The HPt domain-containing protein from Kordia poses a problem of mixed chemistry. Its site sets leucine, isoleucine and phenylalanine side chains among acids, lysines and histidines, so a binder has to cover a greasy surface while accommodating the charges around it.

Target sequence: MQLDSPNLSYIKELADGDAEFEASLIAILKKELPKEKEAFLESIRKQNYQNSAAHVHKIKHKISILGLEKSYDFAIAFEEDLKNDNPEQYDTFLKILQNMEEFLTTI

Starting design, an 88-residue helical minibinder: MSEFEKAYETFKRLAKEGNEKAIEEFLLDLGKEVAGGYAEAENIEKAFREFFKGYRELVKKLKDWSDDEIKDILAKILKMFLEYVKSQ

This is the structural model for those sequences.
């Protein structure tokens, strides 16, 4: 699967020229995404895939905020896989998280 | 607890319940409080209904937002509504 690239199009649409809000939301994403990623990784290490699905549910919201339409669709399917105890597509989800974090460091 | 913190706690509860109409009515009531010095109440409600059209899709998704994201968007909505009323 070819992964899409994070972008600010949705955040800028939501901000509608409010630079203070745009900066504030980006700061929240920078603060929260690493914590959500760590919680997800911990759940995977413990093989608690029901809990992993709950973490994916939270993270896919941030995927959507960063304009990642294809990755969002993948996250929907991956959340369902985890509810069925199937972590097979874990590496793809991890790459999505890595791309989001890398993008957030550039802005 | 500040007035904004009290508003945030109520807004967060309504957002988690997913009750779009209750969210809109709560925001209208709050908008009347913040904009009351700039227009008559009838005009504030009319302005709010027009202004809020731009937020109806966002409100449907608020139950999935984090607490800090919800707090941030509440502050933005109030700020933008006050500016909207002032521009009328």

Nothing here is measured in a lab: the structures and the effects of mutations are all computed predictions. Each trial mutates the binder and is compared with the baseline, the best design so far.

## Trial 1: E69→Y

E69, in the binder's fourth helix, forms a salt bridge with target K62 and a hydrogen bond with target H61, while lying near the target's acidic E32. Computed against the baseline, E69→Y is strongly negative for binding. The variant has no reliable placement on the target. Tyrosine removes the charge and adds bulk, and either could be responsible.

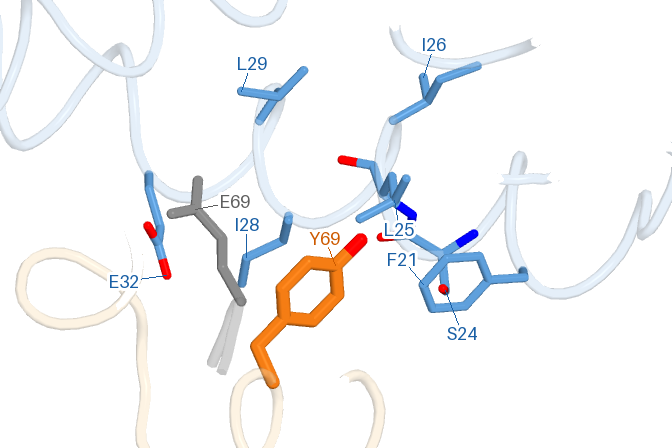
E69→Y near target L25, I28 and E32, with the old side chain gray, the new one orange and target residues blue. These views use one predicted model apiece and draw its polar contacts as dashes; the text counts only contacts that most of the models share.

## Trial 2: K79→I

Farther along that helix, K79 forms salt bridges with target D18 and E20. According to the structural model, K79→I sharply decreases binding. No convincing complex emerges, plausibly because a hydrocarbon side chain offers these acids no countercharge.

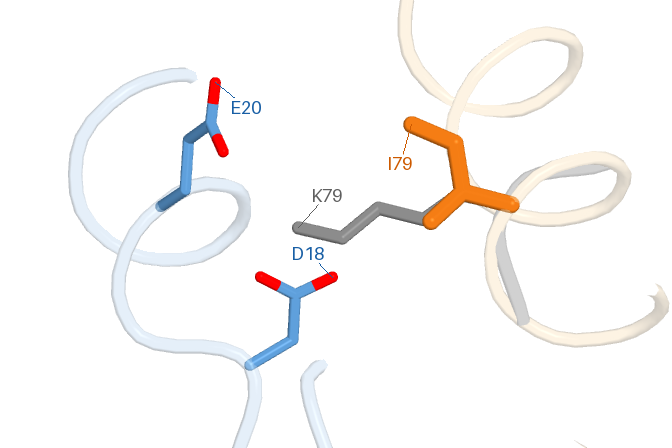
K79→I, laid onto the baseline's pose, beside target D18 and E20.

## Trial 3: D64→L + K79→Y

D64, in the binder's third helix, hydrogen-bonds to target H57, while K79 pairs with the target's acids. What is modeled here is D64→L + K79→Y, and it appears to impair binding severely. The binder's position becomes uncertain. Neither replacement carries a charge, but their separate costs cannot be read from a double mutation.

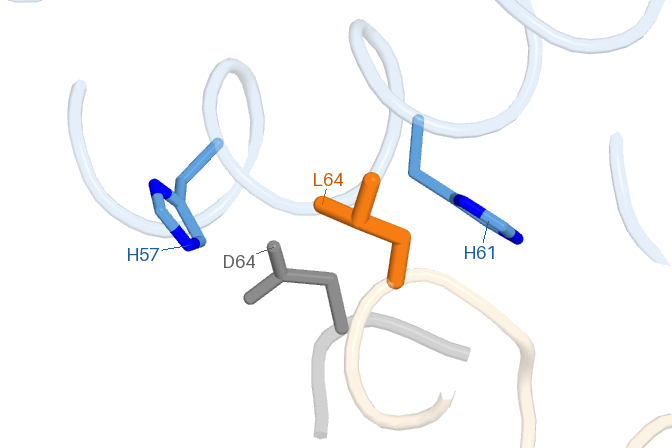
D64→L, laid onto the baseline's pose, beside target H57 and H61.

## Trial 4: K76→Y

Binder K76, in the fourth helix, lies against target A15 and F21 and hydrogen-bonds to the backbone of target L14. Predicted affinity after K76→Y is greatly reduced. With no trustworthy structure to inspect, one guess is that the long, rigid tyrosine cannot bring its hydroxyl to the same backbone oxygen.

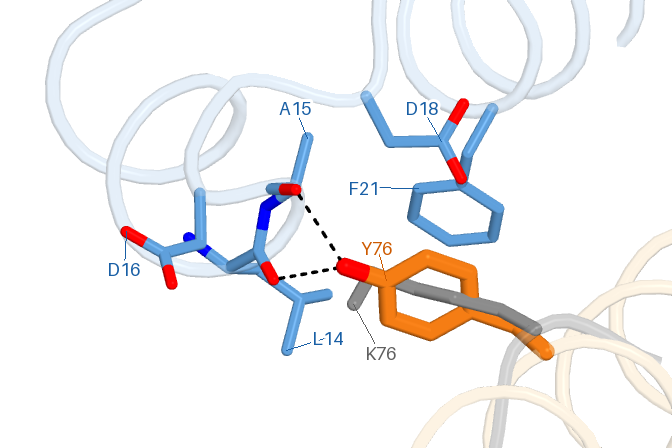
K76→Y with target L14, A15, D18 and F21.

## Trial 5: W65→T

W65, in the loop between the binder's third and fourth helices, rests against target L14 and H61. For W65→T, the computed verdict is a large loss. The binder finds no dependable seat, probably because threonine is too small to span both residues as tryptophan does.

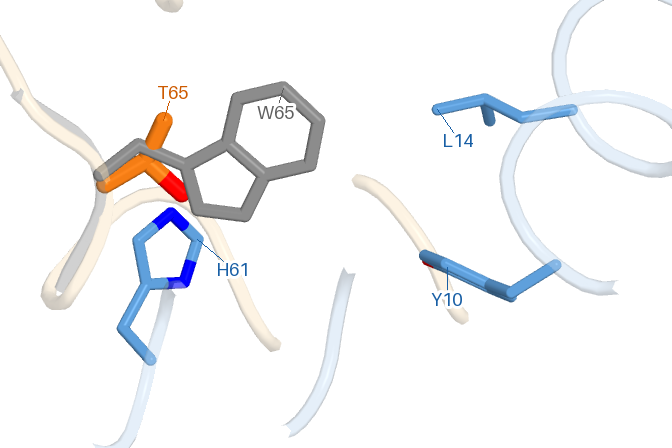
W65→T, overlaid on the baseline's pose, with target Y10, L14 and H61.

## Trial 6: D68→P + K76→R

Binder D68, early in the fourth helix, touches the target's I28, pairs with its K31 and sits near its E32. K76 contacts target L14, A15 and F21. Per the model, D68→P + K76→R probably lowers affinity a great deal. The resulting contacts are uncertain. Proline removes a salt bridge and may disturb the helix, though arginine could share the blame.

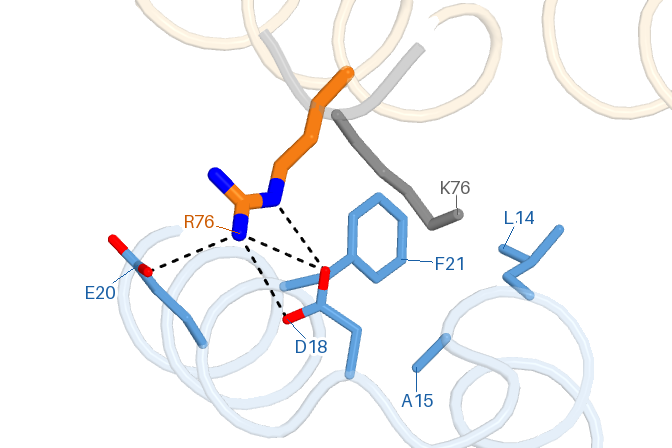
K76→R with target L14, A15, D18 and F21.

## Trial 7: W65→K + D72→E

Binder W65 covers target L14 and H61. D72, in the fourth helix, lies against the target's F21 and I28 and hydrogen-bonds to its S24. Computed against the baseline, W65→K + D72→E is strongly negative for binding. No clear arrangement is predicted. Losing the broad ring may be enough, as trial 5 suggests, so the effect of the longer acid is unknown.

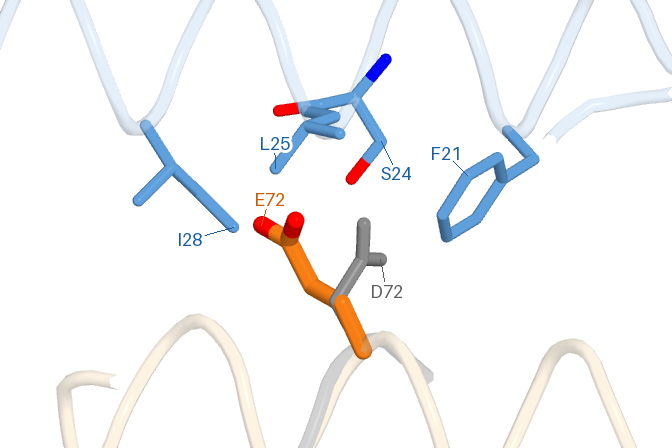
D72→E, overlaid on the baseline's pose, with target F21, S24, L25 and I28.

## Trial 8: E69→D

This mutation shortens by one carbon the binder acid that reaches target H61 and K62. According to the structural model, E69→D greatly decreases binding, and the starting design remains the baseline. The variant cannot be placed with confidence. Since the charge is unchanged, reach probably matters here.

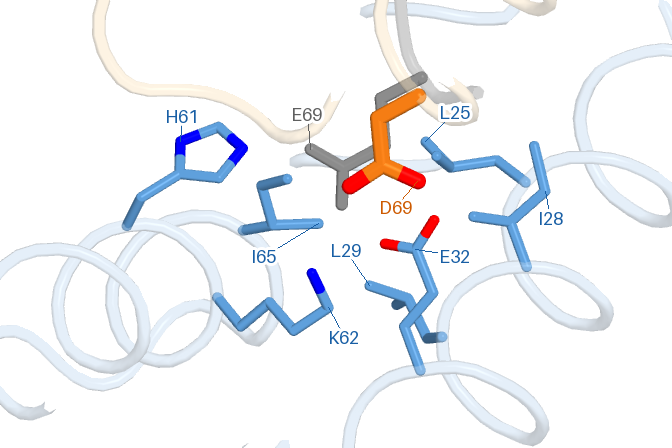
E69→D, laid onto the baseline's pose, with target I28, E32, H61 and K62.

## Trial 9: L58→V + D68→E

Binder L58, in the third helix, leans on target L14. D68 touches target I28, attracted by the target's K31 and close to its like-charged E32. What is modeled is L58→V + D68→E, and it appears to enhance binding. Both mutations enter the baseline.

V58 only grazes target Y10 and L14. E68 still meets target I28, but leaves behind both the salt bridge and the neighboring acid. Relief of repulsion may help, yet the contacts do not clearly explain the gain, and neither mutation can be credited alone.

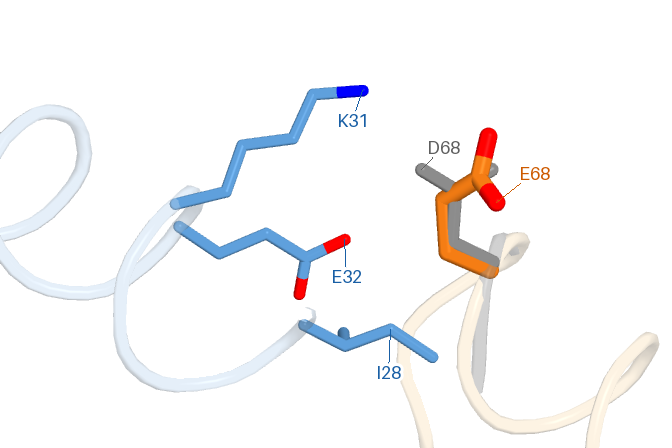
D68→E with target I28, K31 and E32.

## Trial 10: K76→H + V85→L

Binder K76 bonds to the target's L14 backbone and touches its A15 and F21. V85, late in the fourth helix, makes no consistent target contact. Predicted affinity after K76→H + V85→L is much reduced. The complex is too uncertain to show why: histidine could fit poorly in this design, or leucine could alter the binder's own packing.

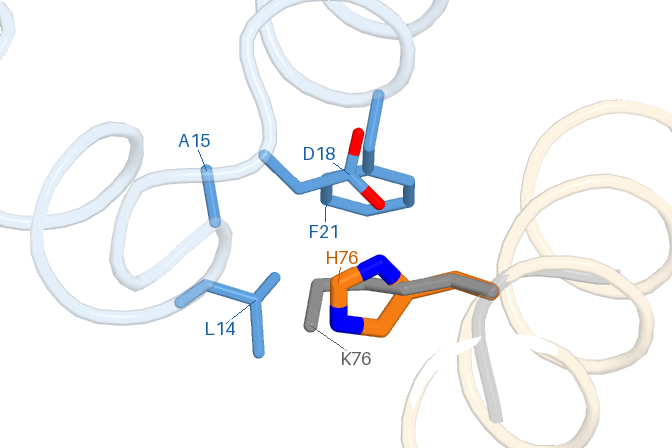
K76→H, overlaid on the baseline's pose, with target L14, A15, D18 and F21.

## Trial 11: D64→M + W65→H

Binder D64 hydrogen-bonds to target H57, and its neighbor W65 covers target L14 and H61. For D64→M + W65→H, the computed verdict is a heavy loss.

M64 rests on target H61, while H65 touches target Y10 and I65 and hydrogen-bonds to the former. Binder E69 gains contact with target L25 but loses its bond to target H61, and binder D72 loses a bond to the target's L25 backbone. The new contacts apparently cannot make up for the old.

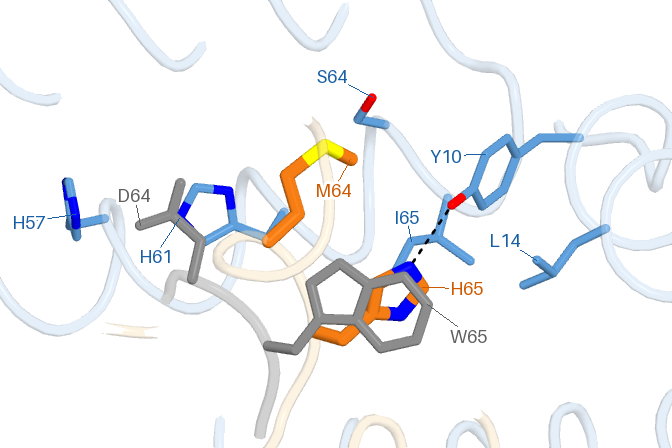
D64→M + W65→H with target Y10, L14, H57, H61 and I65.

## Trial 12: W65→T + S66→Y

In the binder's loop, W65 lies against target L14 and H61, and S66 hydrogen-bonds to target E32. Per the model, W65→T + S66→Y probably lowers affinity steeply. No reliable complex results. Threonine has already fared badly alone, so this says little about tyrosine except that it provides no rescue.

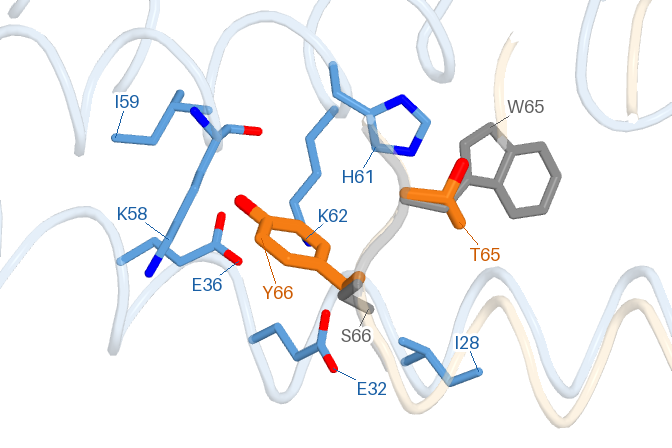
W65→T + S66→Y, laid onto the baseline's pose, with target E32, K58, H61 and K62.

## Trial 13: D72→A

In the baseline, binder D72 presses against the target's F21 and I28 and hydrogen-bonds to its S24 and its L25 backbone. Computed against that design, D72→A is positive for binding and is carried forward.

A72 keeps only the contact with target F21. An acid beside hydrophobic side chains must shed some of its water, and the hydrogen bonds may not repay that cost. Alanine avoids the penalty and also suits a helix. Fewer contacts can thus accompany a better prediction.

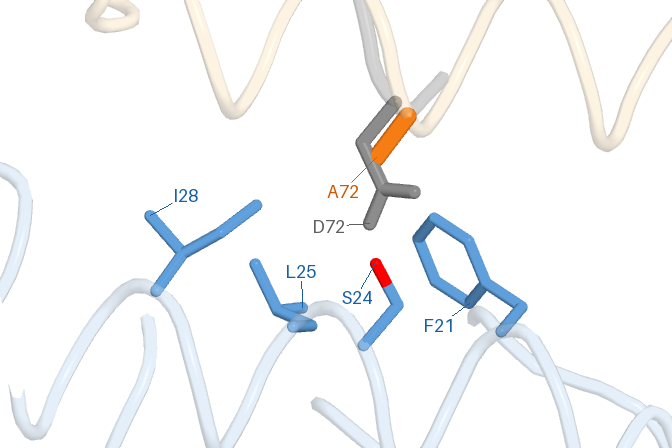
D72→A with target F21, S24, L25 and I28.

## Trial 14: K76→R + K79→Y

Binder K76 now bonds to the target backbone at L14 and A15 and lies against target A15 and F21. K79 bridges target D18 and E20. According to the structural model, K76→R + K79→Y strongly decreases binding.

R76 keeps the lysine's contacts and adds a salt bridge to target D18, but Y79 has no lasting partner. Binder A72 also leaves target F21, and binder I73 leaves target L14. The lost charge at 79 is a likely cause, in line with trial 2, although arginine is not cleared.

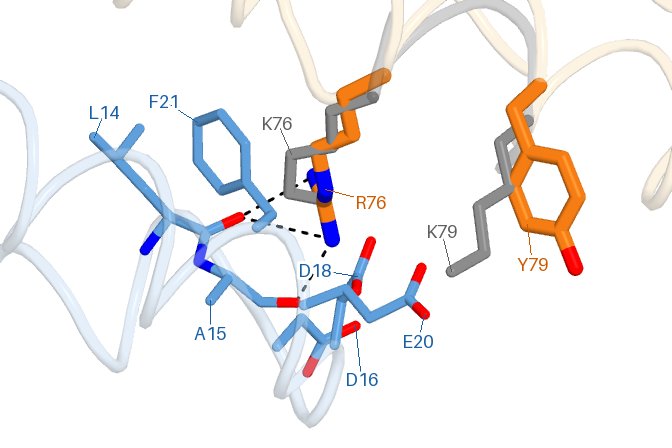
K76→R + K79→Y with target L14, A15, D18, E20 and F21.

## Trial 15: S66→Y + A72→V

Binder S66 hydrogen-bonds to target E32, and A72 touches target F21. What is modeled is S66→Y + A72→V, which enlarges both, and it appears to impair binding severely.

Y66 trades the hydrogen bond for packing against target E32, K58 and K62, while V72 stays on target F21. Binder E69 meets target L25 and moves clear of target E32, but binder K79 loses its bridge to target E20. Added bulk at either position may shift how the helix sits.

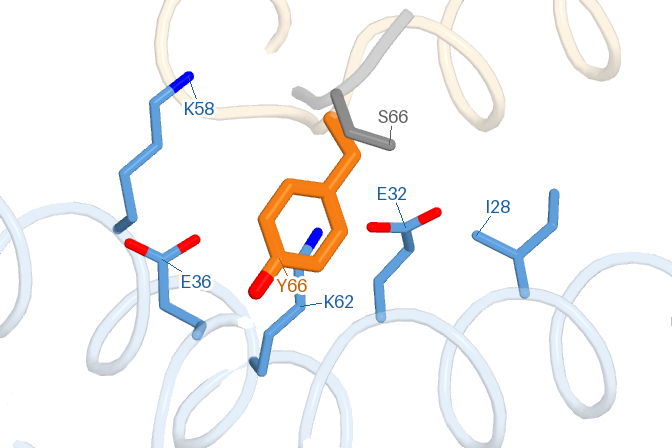
S66→Y with target E32, K58 and K62.

## Trial 16: E68→D + K76→H

Binder E68 touches only target I28, while K76 contacts the target's L14 backbone, A15 and F21. Predicted affinity after E68→D + K76→H is improved, and this variant becomes the baseline.

D68 regains its salt bridge with target K31, along with its proximity to target E32. H76 hydrogen-bonds to the target's L14 backbone and D18, and nestles against its A15, D18 and F21. Binder V58, K79 and M80 gain packing against target L14, D18 and D16, respectively, which suggests a snugger fit.

The same histidine is part of the loss in trial 10, where the binder has E68, D72 and L85. Any of those differences could matter, and neither of the present mutations is tested alone.

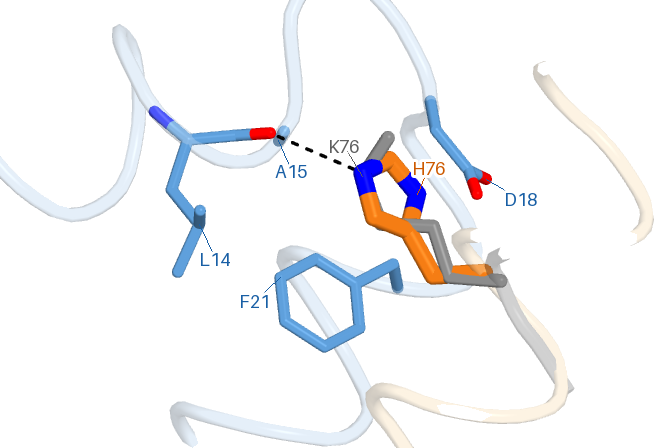
K76→H with target L14, A15, D18 and F21.

## Trial 17: E69→D

Binder E69 now lies against the target's I28 and H61, hydrogen-bonds to that histidine and pairs with target K62. Per the model, E69→D probably lowers affinity sharply, so the baseline stands. D69 keeps the hydrogen bond and stays near target E32, but loses the packing and the salt bridge. As in trial 8, the shorter acid seems to lack the reach.

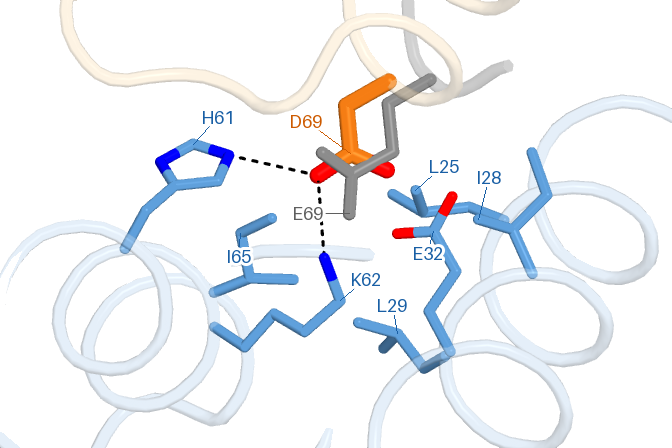
E69→D with target I28, E32, H61 and K62.

## What the predictions favor

The best design overall comes from trial 16: MSEFEKAYETFKRLAKEGNEKAIEEFLLDLGKEVAGGYAEAENIEKAFREFFKGYREVVKKLKDWSDDEIKAILAHILKMFLEYVKSQ

It differs from the start by L58→V + D72→A + K76→H, with position 68 back at aspartate. It ranks far above the start and its predicted interface is confident, though whether it really binds is unknown.

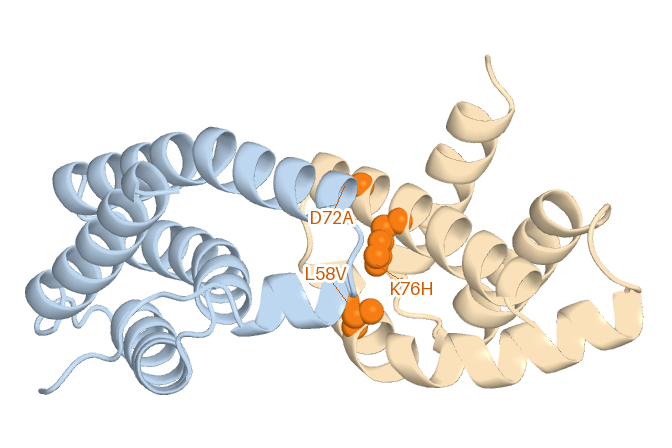
The whole final complex, with the target pale blue, the binder pale orange and the side chains that differ from the start as orange spheres.

The predictions favor a binder that covers the target's L14, F21 and I28 and anchors itself on the charges to either side. The clearest preferences are for a broad aromatic ring at binder position 65 over target L14 and H61, a glutamate at 69 long enough to reach target K62, and a positive charge at 79 facing target D18 and E20. At binder position 72, beside target F21, small, uncharged alanine is preferred to aspartate.

Other preferences rest on paired mutations and are less certain. Histidine at binder position 76 offers both packing and hydrogen bonds in the best design, V58 meets target L14, and either acid is tolerated at 68. Binder D64 and S66 supply small polar partners for target H57 and E32.

The predictions argue against shrinking the binder's W65, shortening E69, neutralizing K79, or placing tyrosine at 69 or 76. More tentatively, they also disfavor proline at 68 and added bulk at 66 and 72.